# A nanobody against a Streptomyces DUF952 protein

A tryptophan sits one residue from the end of the target chain, a DUF952 domain-containing protein from Streptomyces, and offers a broad aromatic face to a nanobody. All structures and effects on binding described here come from computation, without any experiment.

Target sequence: MLFHVVPLDDWLHAPDRPYAPRALAEEGFIPCTADEELALAVADAHFRDAVGPVMALMIDERRLDARVCWEPAPRIHGRVNRSAVAGMLEVRRDADGRAVEFALWS

Starting nanobody: EVQLVESGGGLVQPGGSLRLSCAASGRAVSELNVGWFRQAPGQEREFVALITGIDGRTDYSDSAKGRFTISRDNAKNTVYLQMNSLKPEDTGVYFCAAWGPPQPTPTYWGQGTQVTVSS

In silico complex, binder last:
């Protein structure tokens, strides 16, 4: 299971296309984490100023079309077919924008 | 299963306003994420606005920010899109879409309502 932090509106952008964040164009890969706690740390470090909901995508590597490299951390080398996303967690942020916990999306 | 029916589309001049409605049945809109998407002729559908079921937070595309407002009436099980300051580039078919946990993307789609902005 891979985790990828994204603003919800970016995830929903162009919903009929595979997901392709700016990082893919700029870095050549989509950065992910191997676990929830690391994903929350990424949200805290990089998404404090995000407007709107911030999500962690739960990406099932078995359903993913693109190649994944695991060193030094999991990286997706291509677009994410939307069928590879098994679920999402919402990042709860405090008044200062700090990522505090994941909420079950219900 | 969830059914969605859009209404409120029409012809409007640039600068005008329209209010779209999305009437839902099968599940409460308070249990669902509900969004508006639009499709211009020859283009793919694009995200416009959403409202979450958990705490009713809203989000908008860059083109919608400051002009469009999504809202929800739980008693009528209906989601609205208030569109102000309409431009010709807002022309298209507007679809209501919904999804609930654990689904990460829209699962239920309405048939769409036409919005045309022209002088």
């Amino acid at each position: 299971m891979l985790f990828h932090v994204v603003p919800l509106d970016d995830w929903l952008h162009a919903p009929d296309r595979p997901y392709a964040p700016r990082a893919l164009a700029e870095e050549g890969f989509i950065p992910c984490t191997a676990d929830e706690e690391l994903a929350l740390a990424v949200a805290d470090a990089h998404f404090r100023d995000a407007v709107g909901p911030v999500m962690a995508l739960m990406i099932d590597e078995r359903r993913l079309d693109a190649r994944v490299c695991w060193e030094p951390a999991p990286r997706i080398h291509g677009r994410v077919n939307r069928s590879a996303v098994a679920g999402m967690l919402e990042v709860r942020r405090d008044a200062d924008g700090r990522a505090v916990e994941f909420a079950l999306w219900s | 299963e969830v059914q969605l029916v859009e209404s409120g589309g029409g012809l409007v001049q640039p600068g005008g306003s329209l209010r779209l409605s999305c009437a839902a049945s099968g599940r409460a809109v308070s249990e669902l994420n509900v969004g508006w998407f639009r499709q211009a002729p020859g283009q793919e559908r694009e995200f416009v606005a959403l409202i979450t079921g958990i705490d009713g937070r809203t989000d908008y595309s860059d083109s919608a920010k400051g002009r469009f407002t999504i809202s929800r009436d739980n008693a009528k099980n209906t989601v609205y899109l208030q569109m102000n300051s309409l431009k010709p580039e807002d022309t298209g078919v507007y679809f209501c879409a919904a999804w609930g946990p654990p689904q990460p993307t829209p699962t239920y789609w309405g048939q769409g309502t036409q919005v045309t902005v022209s002088s």

Numbering is sequential along each chain, with no antibody scheme applied. That tryptophan is the target's W105, and binder N33 and W99 rest against it. The nanobody's CDR3 also reaches target W11, V85 and M88, its CDR2 approaches E90, and its framework meets the stretch from D9 to R17. Each design is compared with the template, the best design so far.

## The CDR2 and CDR3 contacts

I54→L with D59→S is predicted to leave binding essentially unchanged. In CDR2, L54 lies against target S106 as isoleucine does. Serine removes a negative charge near target D9 but keeps only a faint touch on P53, so the two effects may cancel. The template stays.

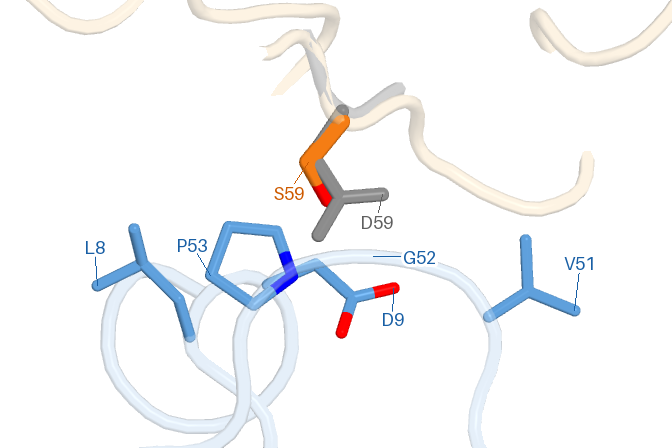
Binder D59→S near target D9 and P53, with the old side chain in gray, the new one in orange and target residues in blue. Here and below, any dashes link polar atoms that lie close in one sampled model; the text goes by what most predictions agree on, which may be fewer bonds.

For T105→K in CDR3, the computed verdict is destabilizing. The binder's threonine rests on target W11, whereas lysine leaves that ring and lies against R82. Losing the aromatic contact while bringing two positive groups together probably accounts for the cost, and the edit is dropped.

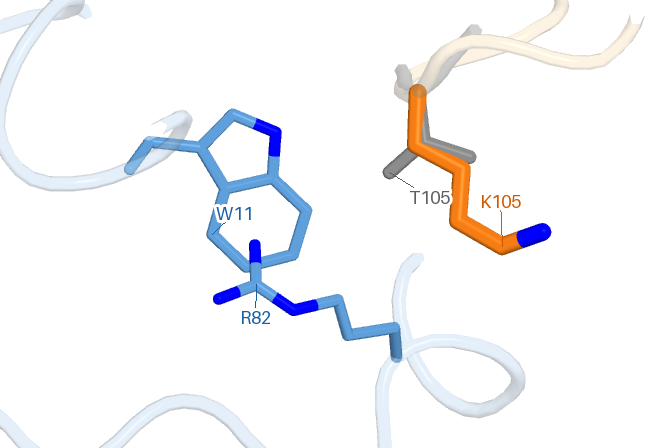
Binder T105→K with target W11 and R82.

The L50→W and D59→T pair hurts predicted binding. Leucine in CDR2 touches target L8, and tryptophan extends this to L12 and W105, while T59 retains the contact with P53. Binder R45 gains a backbone hydrogen bond to target A14, but N33 loses target W105 and I54 loses S106. The larger ring may displace its neighbours, although its effect cannot be separated from that of T59. Neither edit is kept.

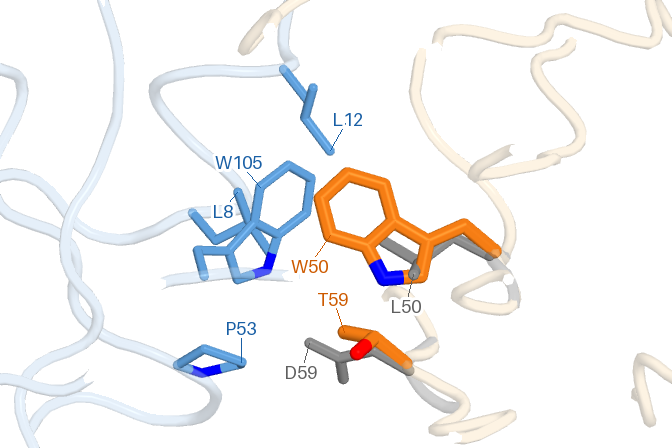
Binder L50→W and D59→T with target L8, L12, P53 and W105, the old binder overlaid on the new pose.

P101→L with P106→W is predicted to weaken binding greatly. In the template, these CDR3 prolines lie against target S106 and graze L12, respectively. The variant has no reliable placement on the target, so its contacts cannot be read. Proline restricts the backbone, and replacing two at once may undo the loop's shape. The template keeps both.

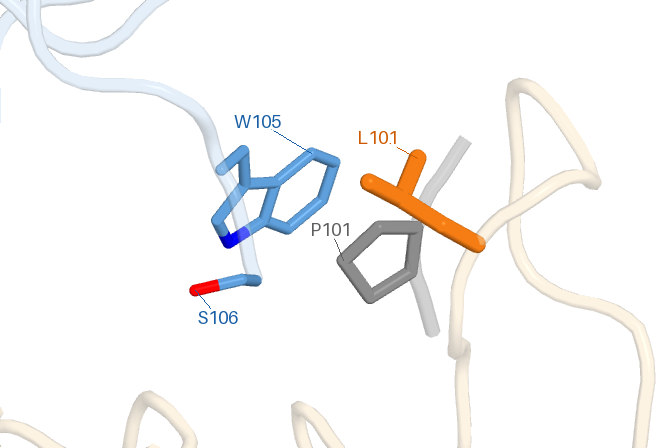
Binder P101→L near target W105 and S106, the variant overlaid on the earlier design's pose.

T105→L is stabilizing in the modelled complex. Leucine keeps threonine's contact with target W11 and adds one with R82. An uncharged, nonpolar side chain can plausibly cover both the indole ring and the arginine's hydrocarbon stem, where lysine reaches only R82 and brings a like charge. This design becomes the template.

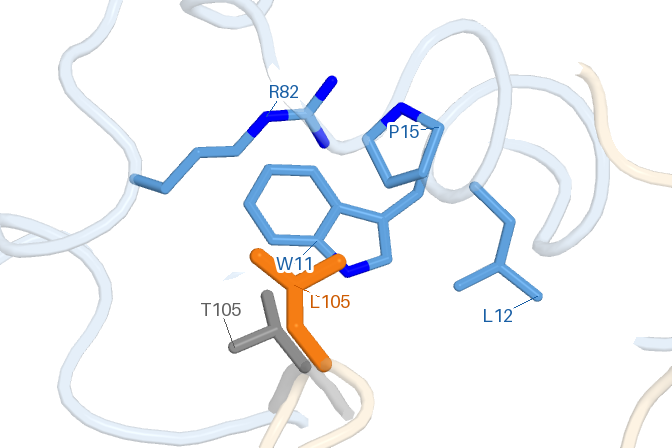
Binder T105→L among target W11, L12, P15 and R82.

## CDR2 beside target D9 and E90

The D59→S edit alone is neutral for predicted binding. In this template, the aspartate contacts target P53 and hydrogen-bonds to the backbone of D9, despite the nearby like charge. Serine only brushes D9, G52 and P53. Relief from repulsion seems to offset the lost contacts, and D59 stays.

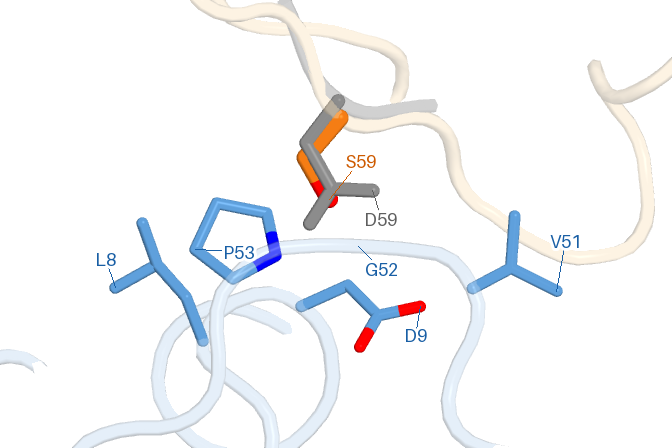
Binder D59→S beside target L8, D9, G52 and P53.

D55→G leaves computed binding about where it is. The binder's aspartate lies near the negative charge of target E90, and glycine has no lasting contact with the target. The repulsion is perhaps too weak at this position to matter, and the edit is not adopted.

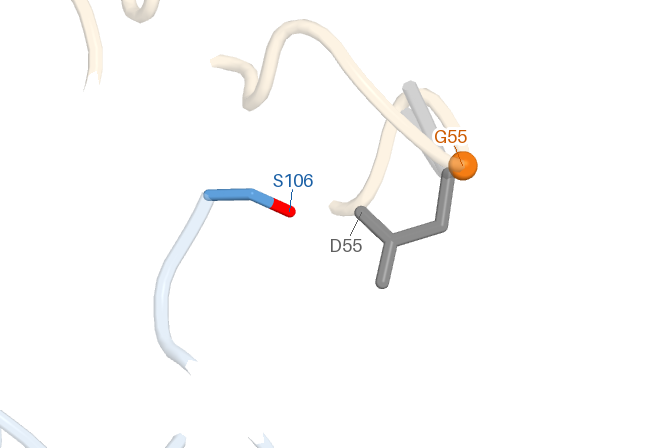
Binder D55→G near target S106.

For R57→S with D59→R, the predicted verdict is destabilizing. Serine gives up the salt bridge from binder R57 to target E90. R59 forms its own bridge to E90 and lies against L8 and P53, but the hydrogen bond to D9's backbone is gone. Binder W109 gains target P15, while N33 loses W105 and L50 loses L8. Relocating the charge apparently disturbs the surrounding fit, and the pair is dropped.

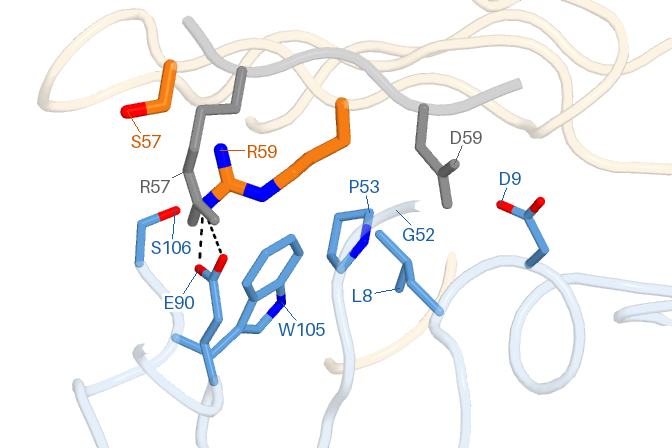
Binder R57→S and D59→R with target L8, D9, P53, E90 and W105.

The R57→K edit is expected to be neutral for binding. Lysine preserves the salt bridge to target E90, which suggests that either positive side chain serves here. The template retains arginine.

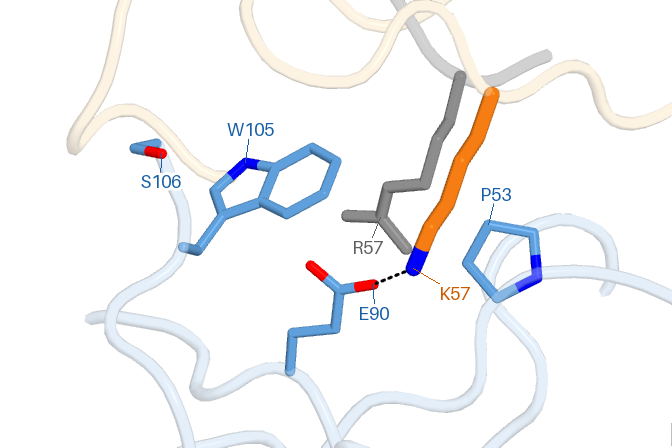
Binder R57→K with target P53, E90, W105 and S106.

## Around the target's W105

N33→I with G53→A is predicted to strengthen binding. In CDR1, isoleucine replaces a polar amide against target W105, and binder P101 now also meets that ring. In CDR2, G53 skims target S106, while A53 makes no persistent contact. A more hydrophobic surface against the indole is the likelier explanation, though no design separates the two edits. Both enter the template.

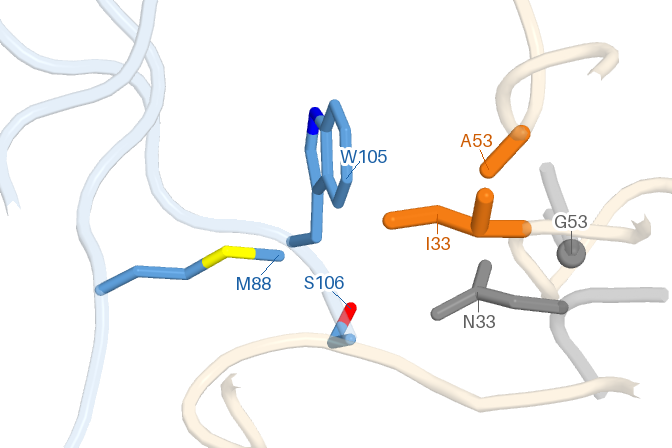
Binder N33→I and G53→A near target M88, W105 and S106.

D59→E with P101→E is strongly destabilizing in the prediction. D59 touches target D9, G52 and P53, of which glutamate keeps only P53. E101 loses proline's contact with target W105 and finds no replacement. Exchanging a rigid nonpolar ring for a flexible acid may harm both packing and loop shape, but either edit could contribute. Both are discarded.

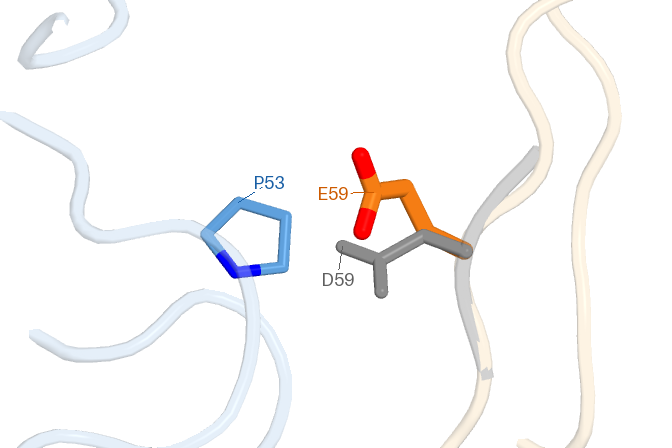
Binder D59→E beside target P53, the old binder overlaid on the new pose.

The T52→R edit helps predicted binding. Threonine in CDR2 lies against target P53 and W105. Arginine gives up P53, keeps W105, and adds S106 and a salt bridge to E90. Its long stem and charged tip seem well matched to an aromatic ring with an acid nearby. Binder W99 gains target W105 as P101 loses it, and framework E44 and R45 engage target A14, the latter through a backbone hydrogen bond. R52 is carried forward.

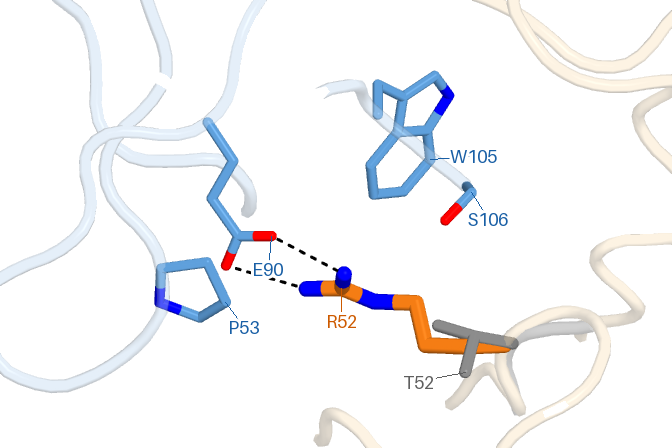
Binder T52→R with target P53, E90, W105 and S106, the old binder overlaid on the new pose.

I33→L leaves modelled binding much the same. Both isomers rest on target W105 and S106, though binder D59 loses its contact with target L8. Nonpolar bulk appears to matter more here than the position of the branch, and I33 stays.

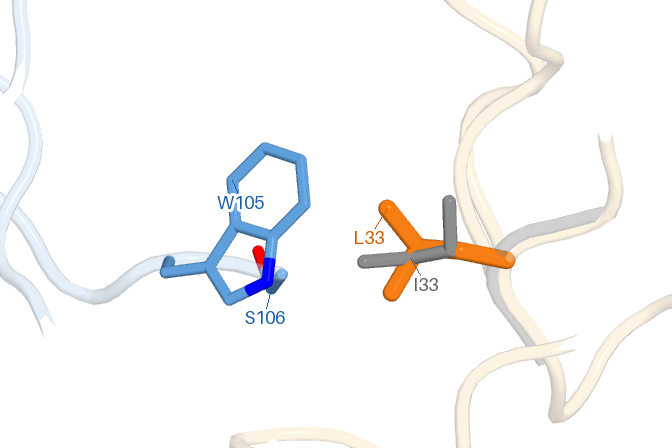
Binder I33→L against target W105 and S106.

## The CDR3 tip and the neighbourhood of E90

For V34→M with P102→G, the computed verdict is stabilizing. Neither valine nor methionine at this CDR1 position holds a contact with the target. In CDR3, proline grazes target W105 and glycine instead grazes A86 and G87, while binder W109 loses target P15. These contacts do not explain the gain, which might come from the nanobody's internal packing or from a freer loop. The pair joins the template.

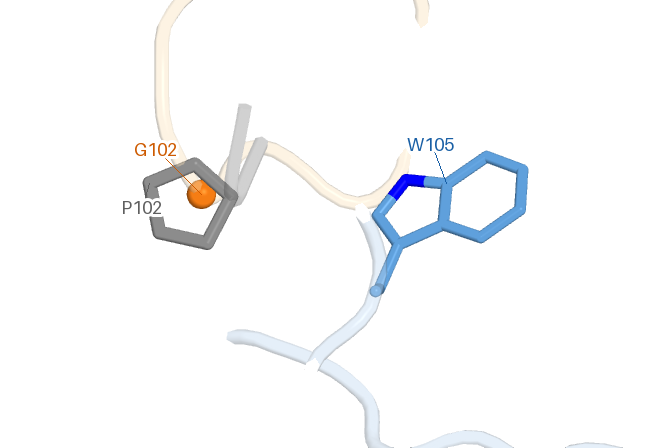
Binder P102→G near target W105.

The P104→E edit hurts predicted binding severely. This CDR3 proline nestles against target W11, V85, G87 and M88, and its backbone hydrogen-bonds to W11. Glutamate keeps that bond and adds one to the backbone of G87, but no longer packs against W11 or V85. Binder W99 also loses target W105, and D59 loses L8. An extra hydrogen bond probably cannot repay the cost of putting a charge in a nonpolar hollow, and proline stays.

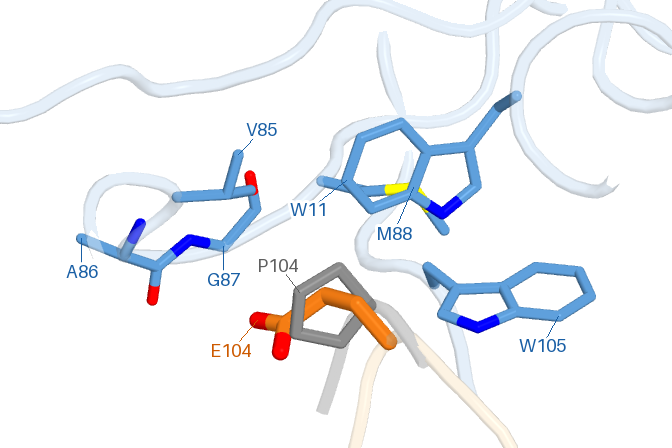
Binder P104→E among target W11, V85, G87 and M88.

R52→K is predicted to weaken binding. Lysine keeps the salt bridge to target E90 and the contacts with W105 and S106. Elsewhere, binder L50 gains target W105 and D59 comes near the like charge of D9. The contacts alone do not clearly explain the loss, but arginine's flat guanidinium may suit the ring and the acid better than lysine's compact tip. The template keeps R52.

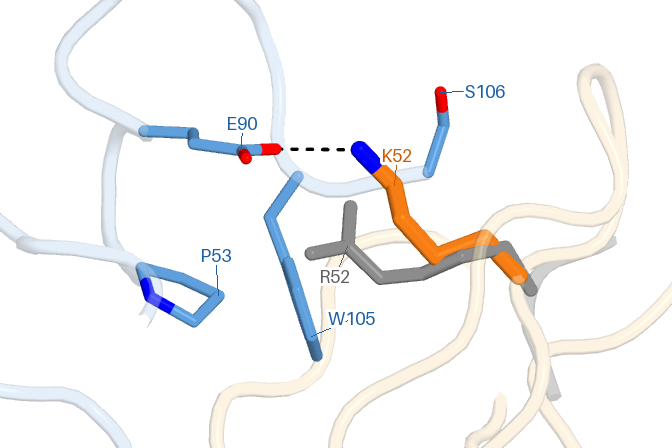
Binder R52→K with target P53, E90, W105 and S106.

## The whole interface

The best design carries N33→I, V34→M, T52→R, G53→A, P102→G and T105→L. It is predicted to bind far better than the starting nanobody, and its interface is modelled with confidence.

Final nanobody: EVQLVESGGGLVQPGGSLRLSCAASGRAVSELIMGWFRQAPGQEREFVALIRAIDGRTDYSDSAKGRFTISRDNAKNTVYLQMNSLKPEDTGVYFCAAWGPGQPLPTYWGQGTQVTVSS

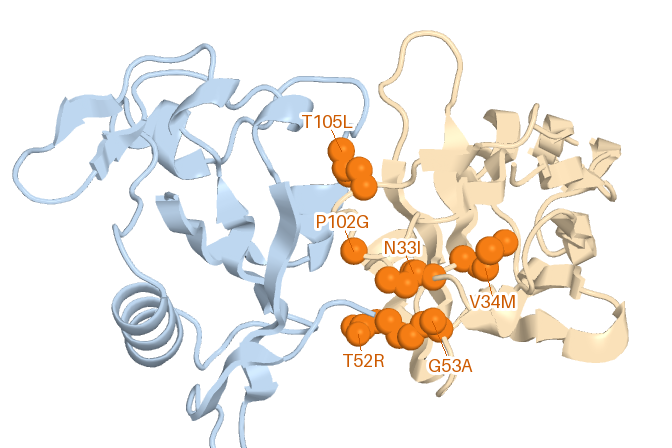
The whole final complex, with the target in pale blue, the binder in pale orange and side chains that differ from the start as orange spheres.

The predictions favor nonpolar cover for both of the target's tryptophans. Target W105 is met by binder W99 and by isoleucine or leucine at position 33. Target W11 is met by binder P104 and L105, with the proline also reaching V85 and M88. Target E90 calls for positive partners: arginine in particular at binder position 52, and either arginine or lysine at 57. The unedited framework supplies the rest, with F37 and F47 against target L12 and a salt bridge from R45 to target D16.

The predictions disfavor glutamate at binder position 104 and lysine at 105 or 52. They also argue for caution with tryptophan at 50, with moving the arginine from 57 to 59, and with replacing P101 or P106, although those edits appear only in pairs. Removing an acid at 55 or 59 simply because it lies near a like charge brings no predicted gain.